A nanobody against an Acetobacter twin-arginine translocation pathway signal protein

This site on the Acetobacter twin-arginine translocation pathway signal protein poses a mixed chemical problem. Aromatic side chains lie among acidic and basic ones on helices and loops, so a binder has to cover nonpolar surface while compensating polar groups for the water they lose. Every structure and binding effect here is computed rather than measured.

Target sequence: MRSINRRDAFTALGATALAGIAAAGFAKPETQTAAPVAKPEGHSPIIKARDDYFSARADIERIRGEPAAVPSHPDHADYEKRNLTACEKMWNSVGFLAHTAAKNLHDLKAKADVANLEFPEYCDAFVMDASSDEVQLAISVIADLVRLCPPVALDGYKKPSSLFS

Starting nanobody: ELQLVESGGGLVQAGGSLTVSCAASGSISSLLVMGWSRQAPGKERELVAQINRFGATNYADTVKGRFTISRDNAKNTLYLQMNSLKPEDTAMYYCAADPDKPPRLSEYSYWGQGTQVTVSG

Backbone model:
Amino acid sequence: MRSINRRDAFTALGATALAGIAAAGFAKPETQTAAPVAKPEGHSPIIKARDDYFSARADIERIRGEPAAVPSHPDHADYEKRNLTACEKMWNSVGFLAHTAAKNLHDLKAKADVANLEFPEYCDAFVMDASSDEVQLAISVIADLVRLCPPVALDGYKKPSSLFS
Amino acid sequence: ELQLVESGGGLVQAGGSLTVSCAASGSISSLLVMGWSRQAPGKERELVAQINRFGATNYADTVKGRFTISRDNAKNTLYLQMNSLKPEDTAMYYCAADPDKPPRLSEYSYWGQGTQVTVSG
């Protein structure tokens, strides 16, 4: 069996996330039972990075709601250190996820959970730049999905009608 | 602890160019977003431009194509190159920074004291 590689720039494909199509001539994709989704092992570096991201995100929200967040507060310097530490933990996690390939669907789901928050927030703030970790994480999730999931027939694609009134 | 100090403001004729700078008192490599805002007399502060640590940018529509934001992490300095200046660009220009993406400009954690830019003509 030959692996089918598709570049992240699937500009010939529709707007929805799509598993790659088989490009090998006579290669038959495995249509038997999709491999069972492996149980999370609890020590996956990707699972840990997802957990660190969400922990840091919750910490930032709590810390920024404290009275010490006001610059005149006597504990403001301590607030600044704690806020910076939590922010660094959060974006270090995004960077790790953006540059680490998922080995299974549990890892892929973990990366996608982070991307689903970070990518929309990035798009609200910036013109897209492929070097940003938020963009790279989204690209990495799509690439992992294409690699880990079976091909899908494209001629059956239908755009969700809920996007139009 | 982190301090931002703007410089390079001044008087310039319409159609002219000016570069303002923002020096940080510490490393800016951990600052996810840096930006410039401005406030004209009697008006609300508005975002002019912002840049993340990877170089992605965004500009207010009123300055697109005329202004360029850049950051030099080695020098801990943020720049705003302003070309084709108009009288309506007259304002106090503020440097801002945050270690995370602020949901809105007004939520930056660090601010400078500002540098005045006056465009005559």
């Amino acid at each position: 069996m030959r692996s089918i590689n598709r570049r992240d720039a699937f500009t010939a494909l529709g707007a929805t996330a799509l598993a790659g199509i088989a490009a090998a001539g006579f290669a038959k994709p495995e249509t038997q039972t999709a491999a069972p989704v492996a149980k999370p092992e609890g020590h996956s570096p990707i699972i840990k990075a997802r957990d660190d991201y969400f922990s840091a995100r919750a910490d930032i929200e709590r810390i920024r709601g404290e009275p010490a967040a006001v610059p005149s507060h006597p504990d403001h310097a301590d607030y600044e250190k704690r806020n910076l530490t939590a922010c660094e933990k959060m974006w270090n996690s995004v960077g790790f996820l953006a540059h680490t390939a998922a080995k299974n669907l549990h890892d892929l789901k973990a990366k996608a959970d982070v991307a689903n928050l970070e990518f929309p927030e990035y798009c609200d703030a910036f013109v897209m730049d492929a070097s940003s970790d938020e963009v790279q994480l989204a690209i990495s999730v799509i690439a992992d999905l294409v690699r880990l999931c079976p091909p899908v027939a494209l001629d059956g694609y239908k755009k969700p009608s809920s996007l139009f009134s | 602890e982190l301090q931002l100090v703007e410089s390079g403001g001044g008087l310039v004729q319409a159609g002219g160019s000016l570069t303002v700078s923002c020096a940080a008192s510490g490393s800016i490599s951990s600052l996810l977003v840096m930006g410039w805002s401005r406030q004209a007399p009697g008006k609300e502060r508005e975002l002019v431009a912002q840049i993340n640590r990877f170089g992605a940018t965004n500009y207010a529509d009123t300055v697109k194509g005329r202004f360029t934001i850049s950051r030099d992490n080695a020098k801990n300095t943020l720049y705003l190159q302003m070309n084709s200046l108009k009288p309506e660009d007259t304002a106090m220009y503020y440097c801002a920074a945050d270690p995370d993406k602020p949901p809105r400009l007004s939520e930056y954690s660090y601010w400078g004291q500002g540098t005045q830019v006056t465009v005559s003509g």

Numbering is sequential along each chain, not an antibody scheme. The binder's CDR2 loop lies along the target's Ala125 to Asp133, CDR1 meets target Trp91 and Phe126, and CDR3 reaches across the helices. This nanobody is the working design until a variant improves on it.

The first design puts leucine in place of Phe54, a CDR2 residue that rests against target Ser131, Ser132 and Asp133 and bonds to Ser131 through its backbone. With leucine, the binder is predicted to hold the target less firmly. No reliable bound structure emerges, so the cause stays open.

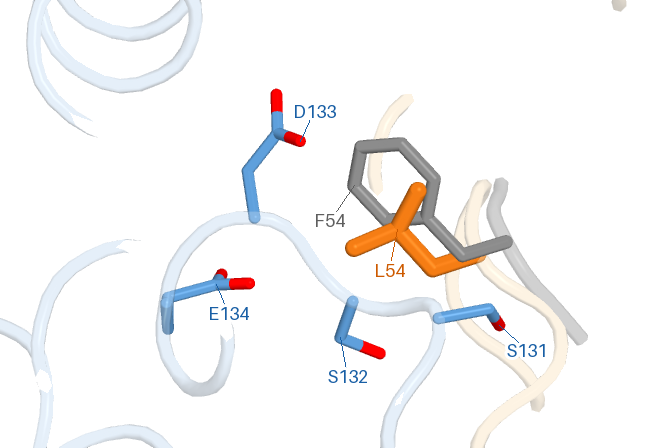
Leucine in place of Phe54, overlaid on the earlier pose near target Ser131 to Glu134, with the old side chain gray, the new one orange and target residues blue. Each close-up shows one of several predicted models, with close polar atoms joined by dashes; the text goes by what most predictions agree on, which may be fewer bonds.

Next comes tyrosine in place of Ala56, whose methyl group in CDR2 nestles against target Tyr122, Phe126 and Asp129. Once this mutation is made, the modelled interaction is undermined. The binder's placement is uncertain, but the ring may be too bulky for this space.

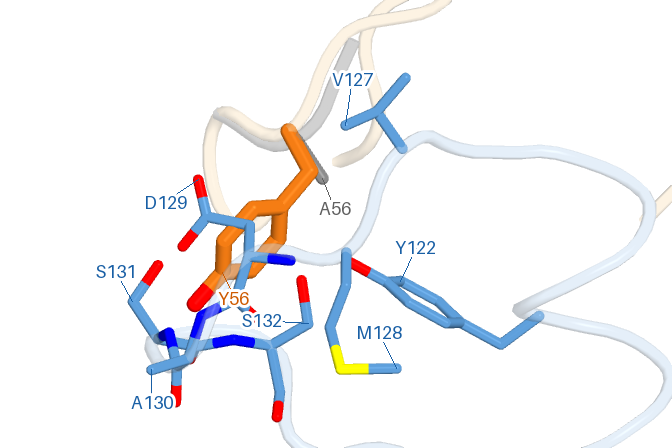
Tyrosine in place of Ala56, overlaid on the earlier pose near target Tyr122 and Asp129.

One design combines tyrosine in place of Phe54 with arginine in place of Lys101. Phe54 lies along target Ser131 to Asp133, while Lys101 in CDR3 forms a salt bridge with target Glu118 and touches Glu121. This variant's predicted affinity rises above the working design's, and both mutations are kept. In a shifted pose, Tyr54 adds a hydrogen bond to Asp133 and Arg101 bridges both glutamates, though binder Arg53 leaves target Trp91. Either mutation could be responsible.

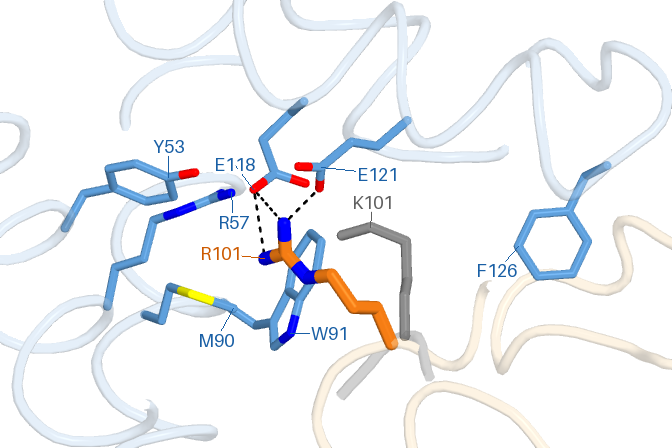
Arginine in place of Lys101, with target Arg57, Glu118, Glu121 and Phe126.

Glutamine in place of Asp98 alters a CDR3 residue that pairs with target Arg64. In summary, this is a predicted setback. Gln98 only grazes Arg64, and although binder Asp100 takes over that salt bridge, Arg101 loses its hold on target Glu121. Removing one charge seems to unsettle neighboring pairs.

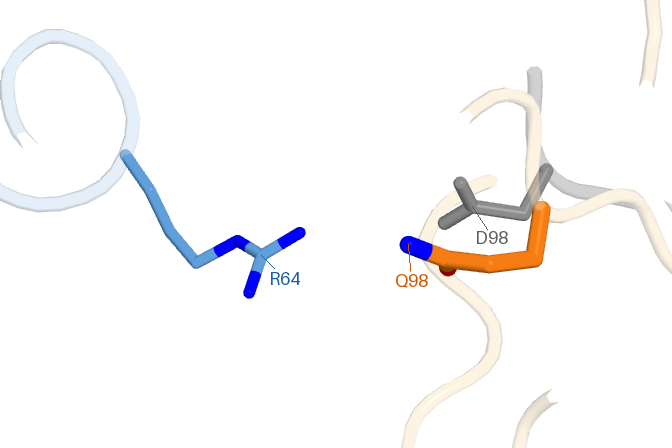
Glutamine in place of Asp98, with target Arg64.

Tryptophan in place of Ile51 changes a CDR2 residue that just brushes target Phe126. With tryptophan, this binder is expected to grip the target far worse. There is no dependable pose to inspect. This position usually faces the nanobody's core, so a large ring may distort the loop.

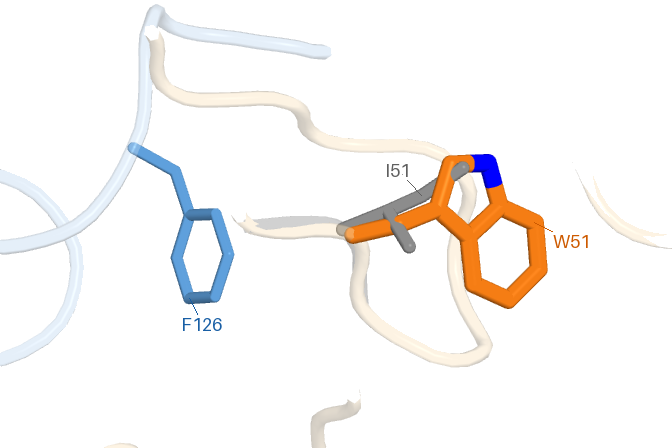
Tryptophan in place of Ile51, overlaid on the earlier pose near target Phe126.

Asparagine in place of Tyr54 replaces the ring that lies along target Ser131 to Asp133 and bonds to Asp133. With asparagine, the binder is predicted to hold the target about as firmly, and tyrosine stays. Asn54 keeps both serine contacts and the backbone bond but loses Asp133, which suggests that contact is dispensable.

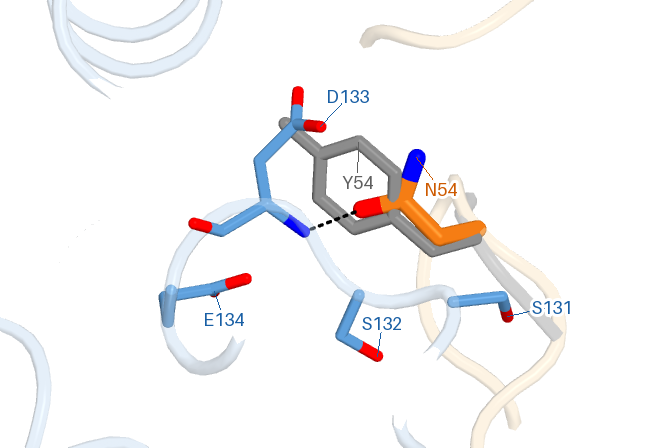
Asparagine in place of Tyr54 near target Ser131 to Glu134, with the old binder overlaid on the new pose.

Another design has valine in place of Asn58 and glutamate in place of Ser109. Asn58 in CDR2 bonds to the backbone of target Ala125 and touches Phe126; Ser109 in CDR3 skims target Arg64 and Asn83. Once both mutations are made, the computed interaction is severely undermined, with no trustworthy pose. Valine's side chain cannot make that hydrogen bond, a plausible cost, but the glutamate may share the blame.

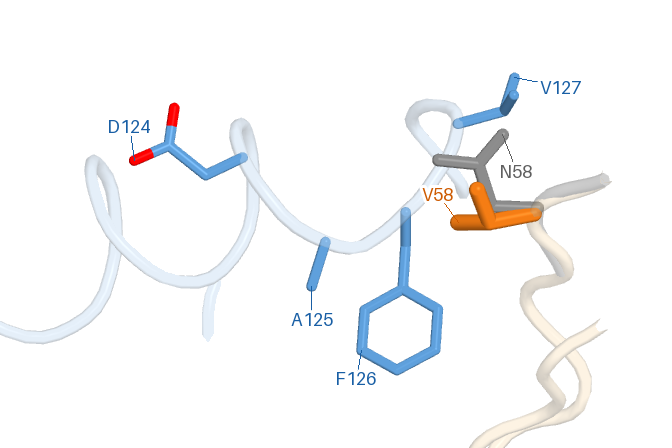
Valine in place of Asn58, overlaid on the earlier pose near target Ala125 and Phe126.

Lysine in place of Pro103 changes a CDR3 residue with no lasting target contact. The variant's predicted affinity rises far above the working design's, and the mutation is carried forward. The pose shifts, and Lys103 forms a salt bridge with target Glu121 despite lying near the positive target Arg57. The gain could come from that pairing or from freeing the backbone of proline's constraint.

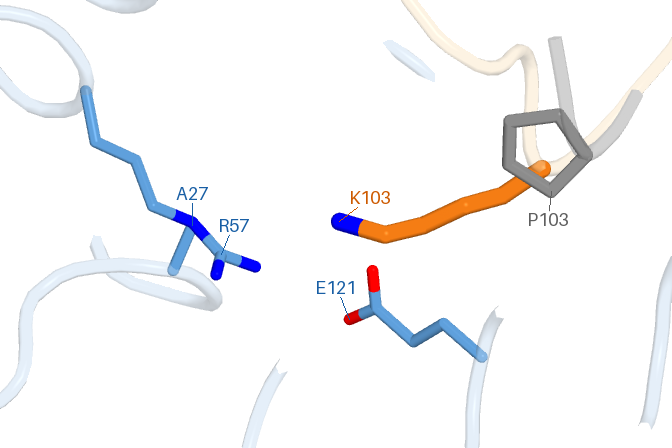
Lysine in place of Pro103 near target Arg57 and Glu121, with the old binder overlaid on the new pose.

Further along CDR3 come leucine in place of Arg104 and aspartate in place of Leu105, where neither original residue steadily touches the target. The pair amounts to a predicted setback. The binder moves, but neither new residue makes a lasting contact, so direct contacts do not explain the loss.

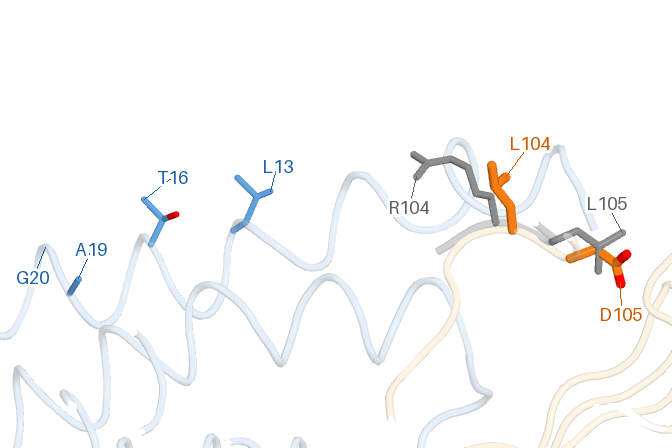
Leucine in place of Arg104 and aspartate in place of Leu105, with target Leu13, Thr16, Ala19 and Gly20.

Phenylalanine in place of Tyr54 removes the hydroxyl that bonds to target Asp133. With phenylalanine, this binder is expected to grip about the same, and tyrosine stays. The packing and backbone bond survive a shift in pose. The hydroxyl thus seems to matter little, pointing to Arg101 as the likelier source of the earlier paired gain.

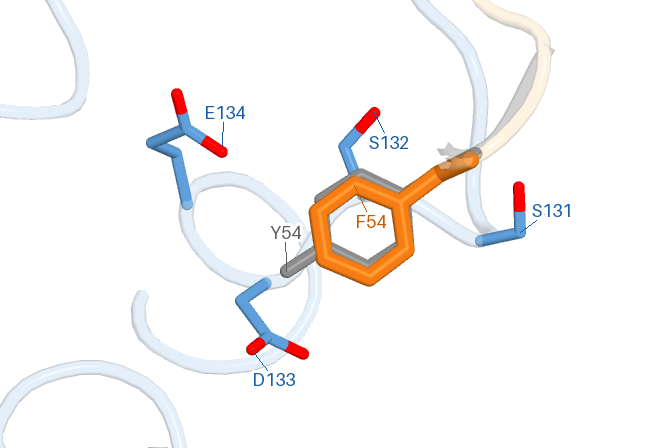
Phenylalanine in place of Tyr54, with target Ser131 to Glu134.

Glutamine in place of Tyr54 revisits the same contacts with target Ser131 to Asp133. With glutamine, the modelled binder holds on about as firmly, leaving the working design unchanged. Gln54 keeps the serine contacts and bonds to Asp133, while binder Asp100 pairs with target Arg57. A ring appears unnecessary here.

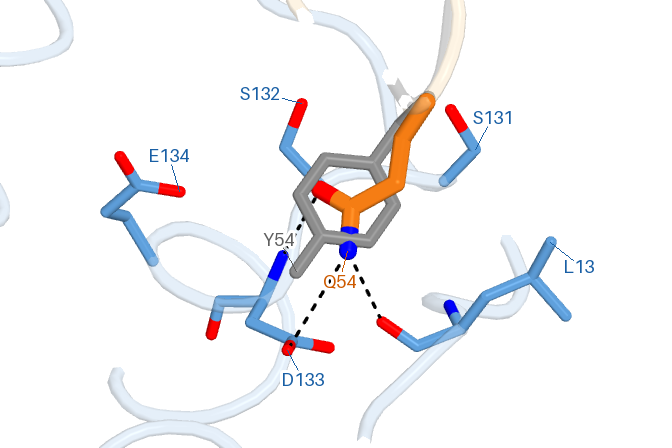
Glutamine in place of Tyr54, with target Leu13 and Ser131 to Glu134.

In CDR1, tyrosine goes in place of Leu32, which leans on target Trp91. Once this mutation is made, the predicted interaction is strengthened, and it joins the working design. Tyr32 keeps Trp91, reaches target Phe126 and hydrogen-bonds to Glu134. As the pose adjusts, binder Arg53 and Pro99 engage Trp91 and binder Asp100 pairs with target Arg57, while Asp98 loses its bridge to target Arg64. A ring with a polar tip probably suits this aromatic patch with its acidic edge.

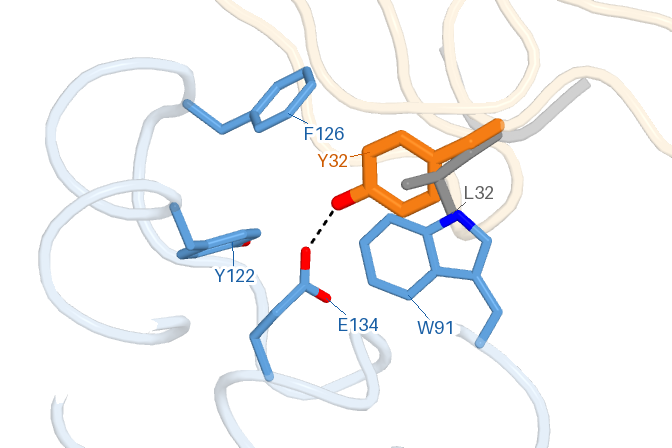
Tyrosine in place of Leu32, with target Trp91, Tyr122, Phe126 and Glu134.

Methionine in place of Asn52 changes a CDR2 residue that touches target Phe126 and hydrogen-bonds to Ser132. This variant's computed affinity sinks far below the working design's. Met52 keeps Phe126 but loses the bond. The binder shifts, gaining CDR1 contacts with target Leu84 and Glu88 while its Val33, Gln50 and Tyr54 give up contacts. The short amide likely helps keep CDR2 aligned.

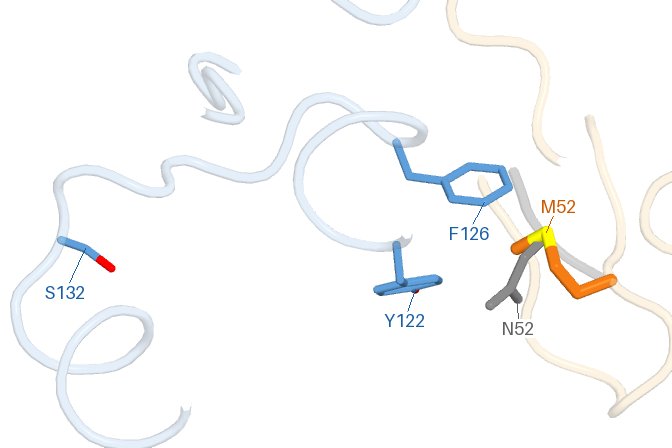
Methionine in place of Asn52, with target Tyr122, Phe126 and Ser132.

Arginine in place of Ala56 returns to the methyl group beside target Tyr122, Phe126 and Asp129. The predicted result is a large setback. Arg56 gains a salt bridge with Asp129 and a hydrogen bond to target Ser131, but the pose moves and its Tyr122 contact disappears. Together with the tyrosine variant, this suggests that small size matters more here than added polar bonds.

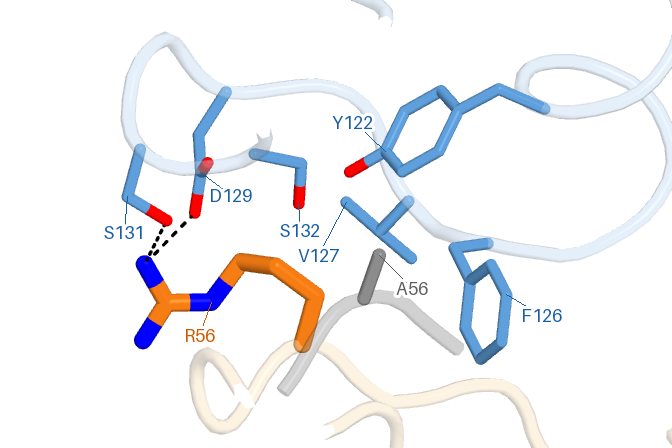
Arginine in place of Ala56, with target Tyr122, Phe126, Asp129 and Ser131.

Asparagine in place of Lys103 replaces a salt-bridge partner of target Glu121. With asparagine, this binder is predicted to grip about the same, and lysine stays. In the altered pose, Asn103 bonds to target Asn5 and binder Asp100 pairs with target Arg6. These contacts may compensate, or the lysine's bridge may contribute little.

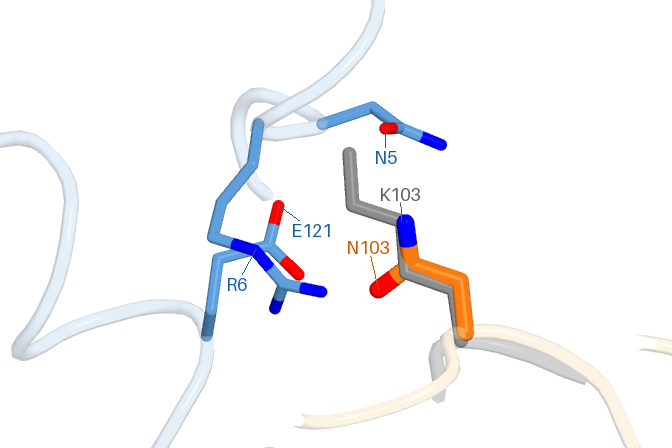
Asparagine in place of Lys103, with target Asn5, Arg6 and Glu121.

Threonine in place of Lys103 also removes the charge paired with target Glu121. With threonine, the binder is expected to hold the target about as firmly, so lysine again stays. Thr103 hardly reaches Glu121, and binder Ala56 gains a backbone bond to target Asp129. Since such different side chains perform alike, the earlier gain probably owes much to removing proline.

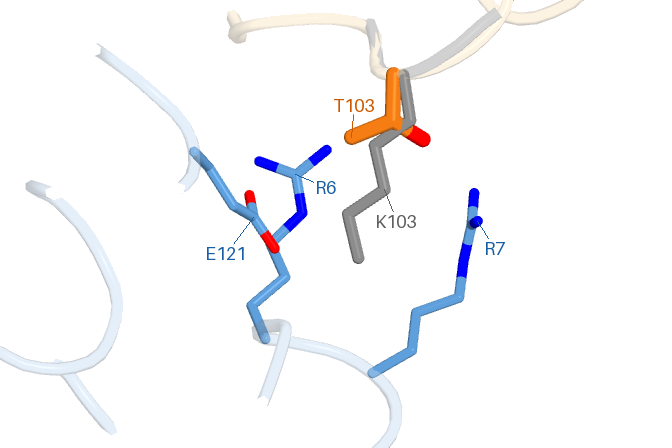
Threonine in place of Lys103, with target Arg6, Arg7 and Glu121.

The best design overall carries Tyr32, Tyr54, Arg101 and Lys103. It is predicted to bind far better than the start, with a confidently modelled interface.

Final sequence: ELQLVESGGGLVQAGGSLTVSCAASGSISSLYVMGWSRQAPGKERELVAQINRYGATNYADTVKGRFTISRDNAKNTLYLQMNSLKPEDTAMYYCAADPDRPKRLSEYSYWGQGTQVTVSG

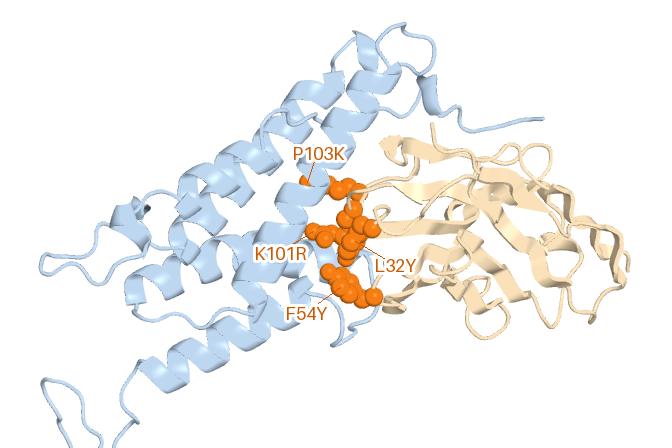
The final complex, with the target pale blue, the binder pale orange and side chains that differ from the start as orange spheres.

The predictions favor a binder that surrounds target Phe126 and fits closely along its loop. In CDR2, that means a small residue at 56, isoleucine at 51, and hydrogen bonds from Gln50, Asn52, the Thr57 backbone and probably Asn58. Binder position 54 accepts aromatic or amide side chains, though leucine fares worse. Tyrosine at 32 is favored for spanning target Trp91, Phe126 and Glu134. In CDR3, the predictions lean toward arginine at 101 facing the target's glutamates, aspartate over glutamine at 98, and lysine, asparagine or threonine over proline at 103. They disfavor bulk at 51 or 56, methionine at 52, and the paired mutations tried at 58 and 109 and at 104 and 105.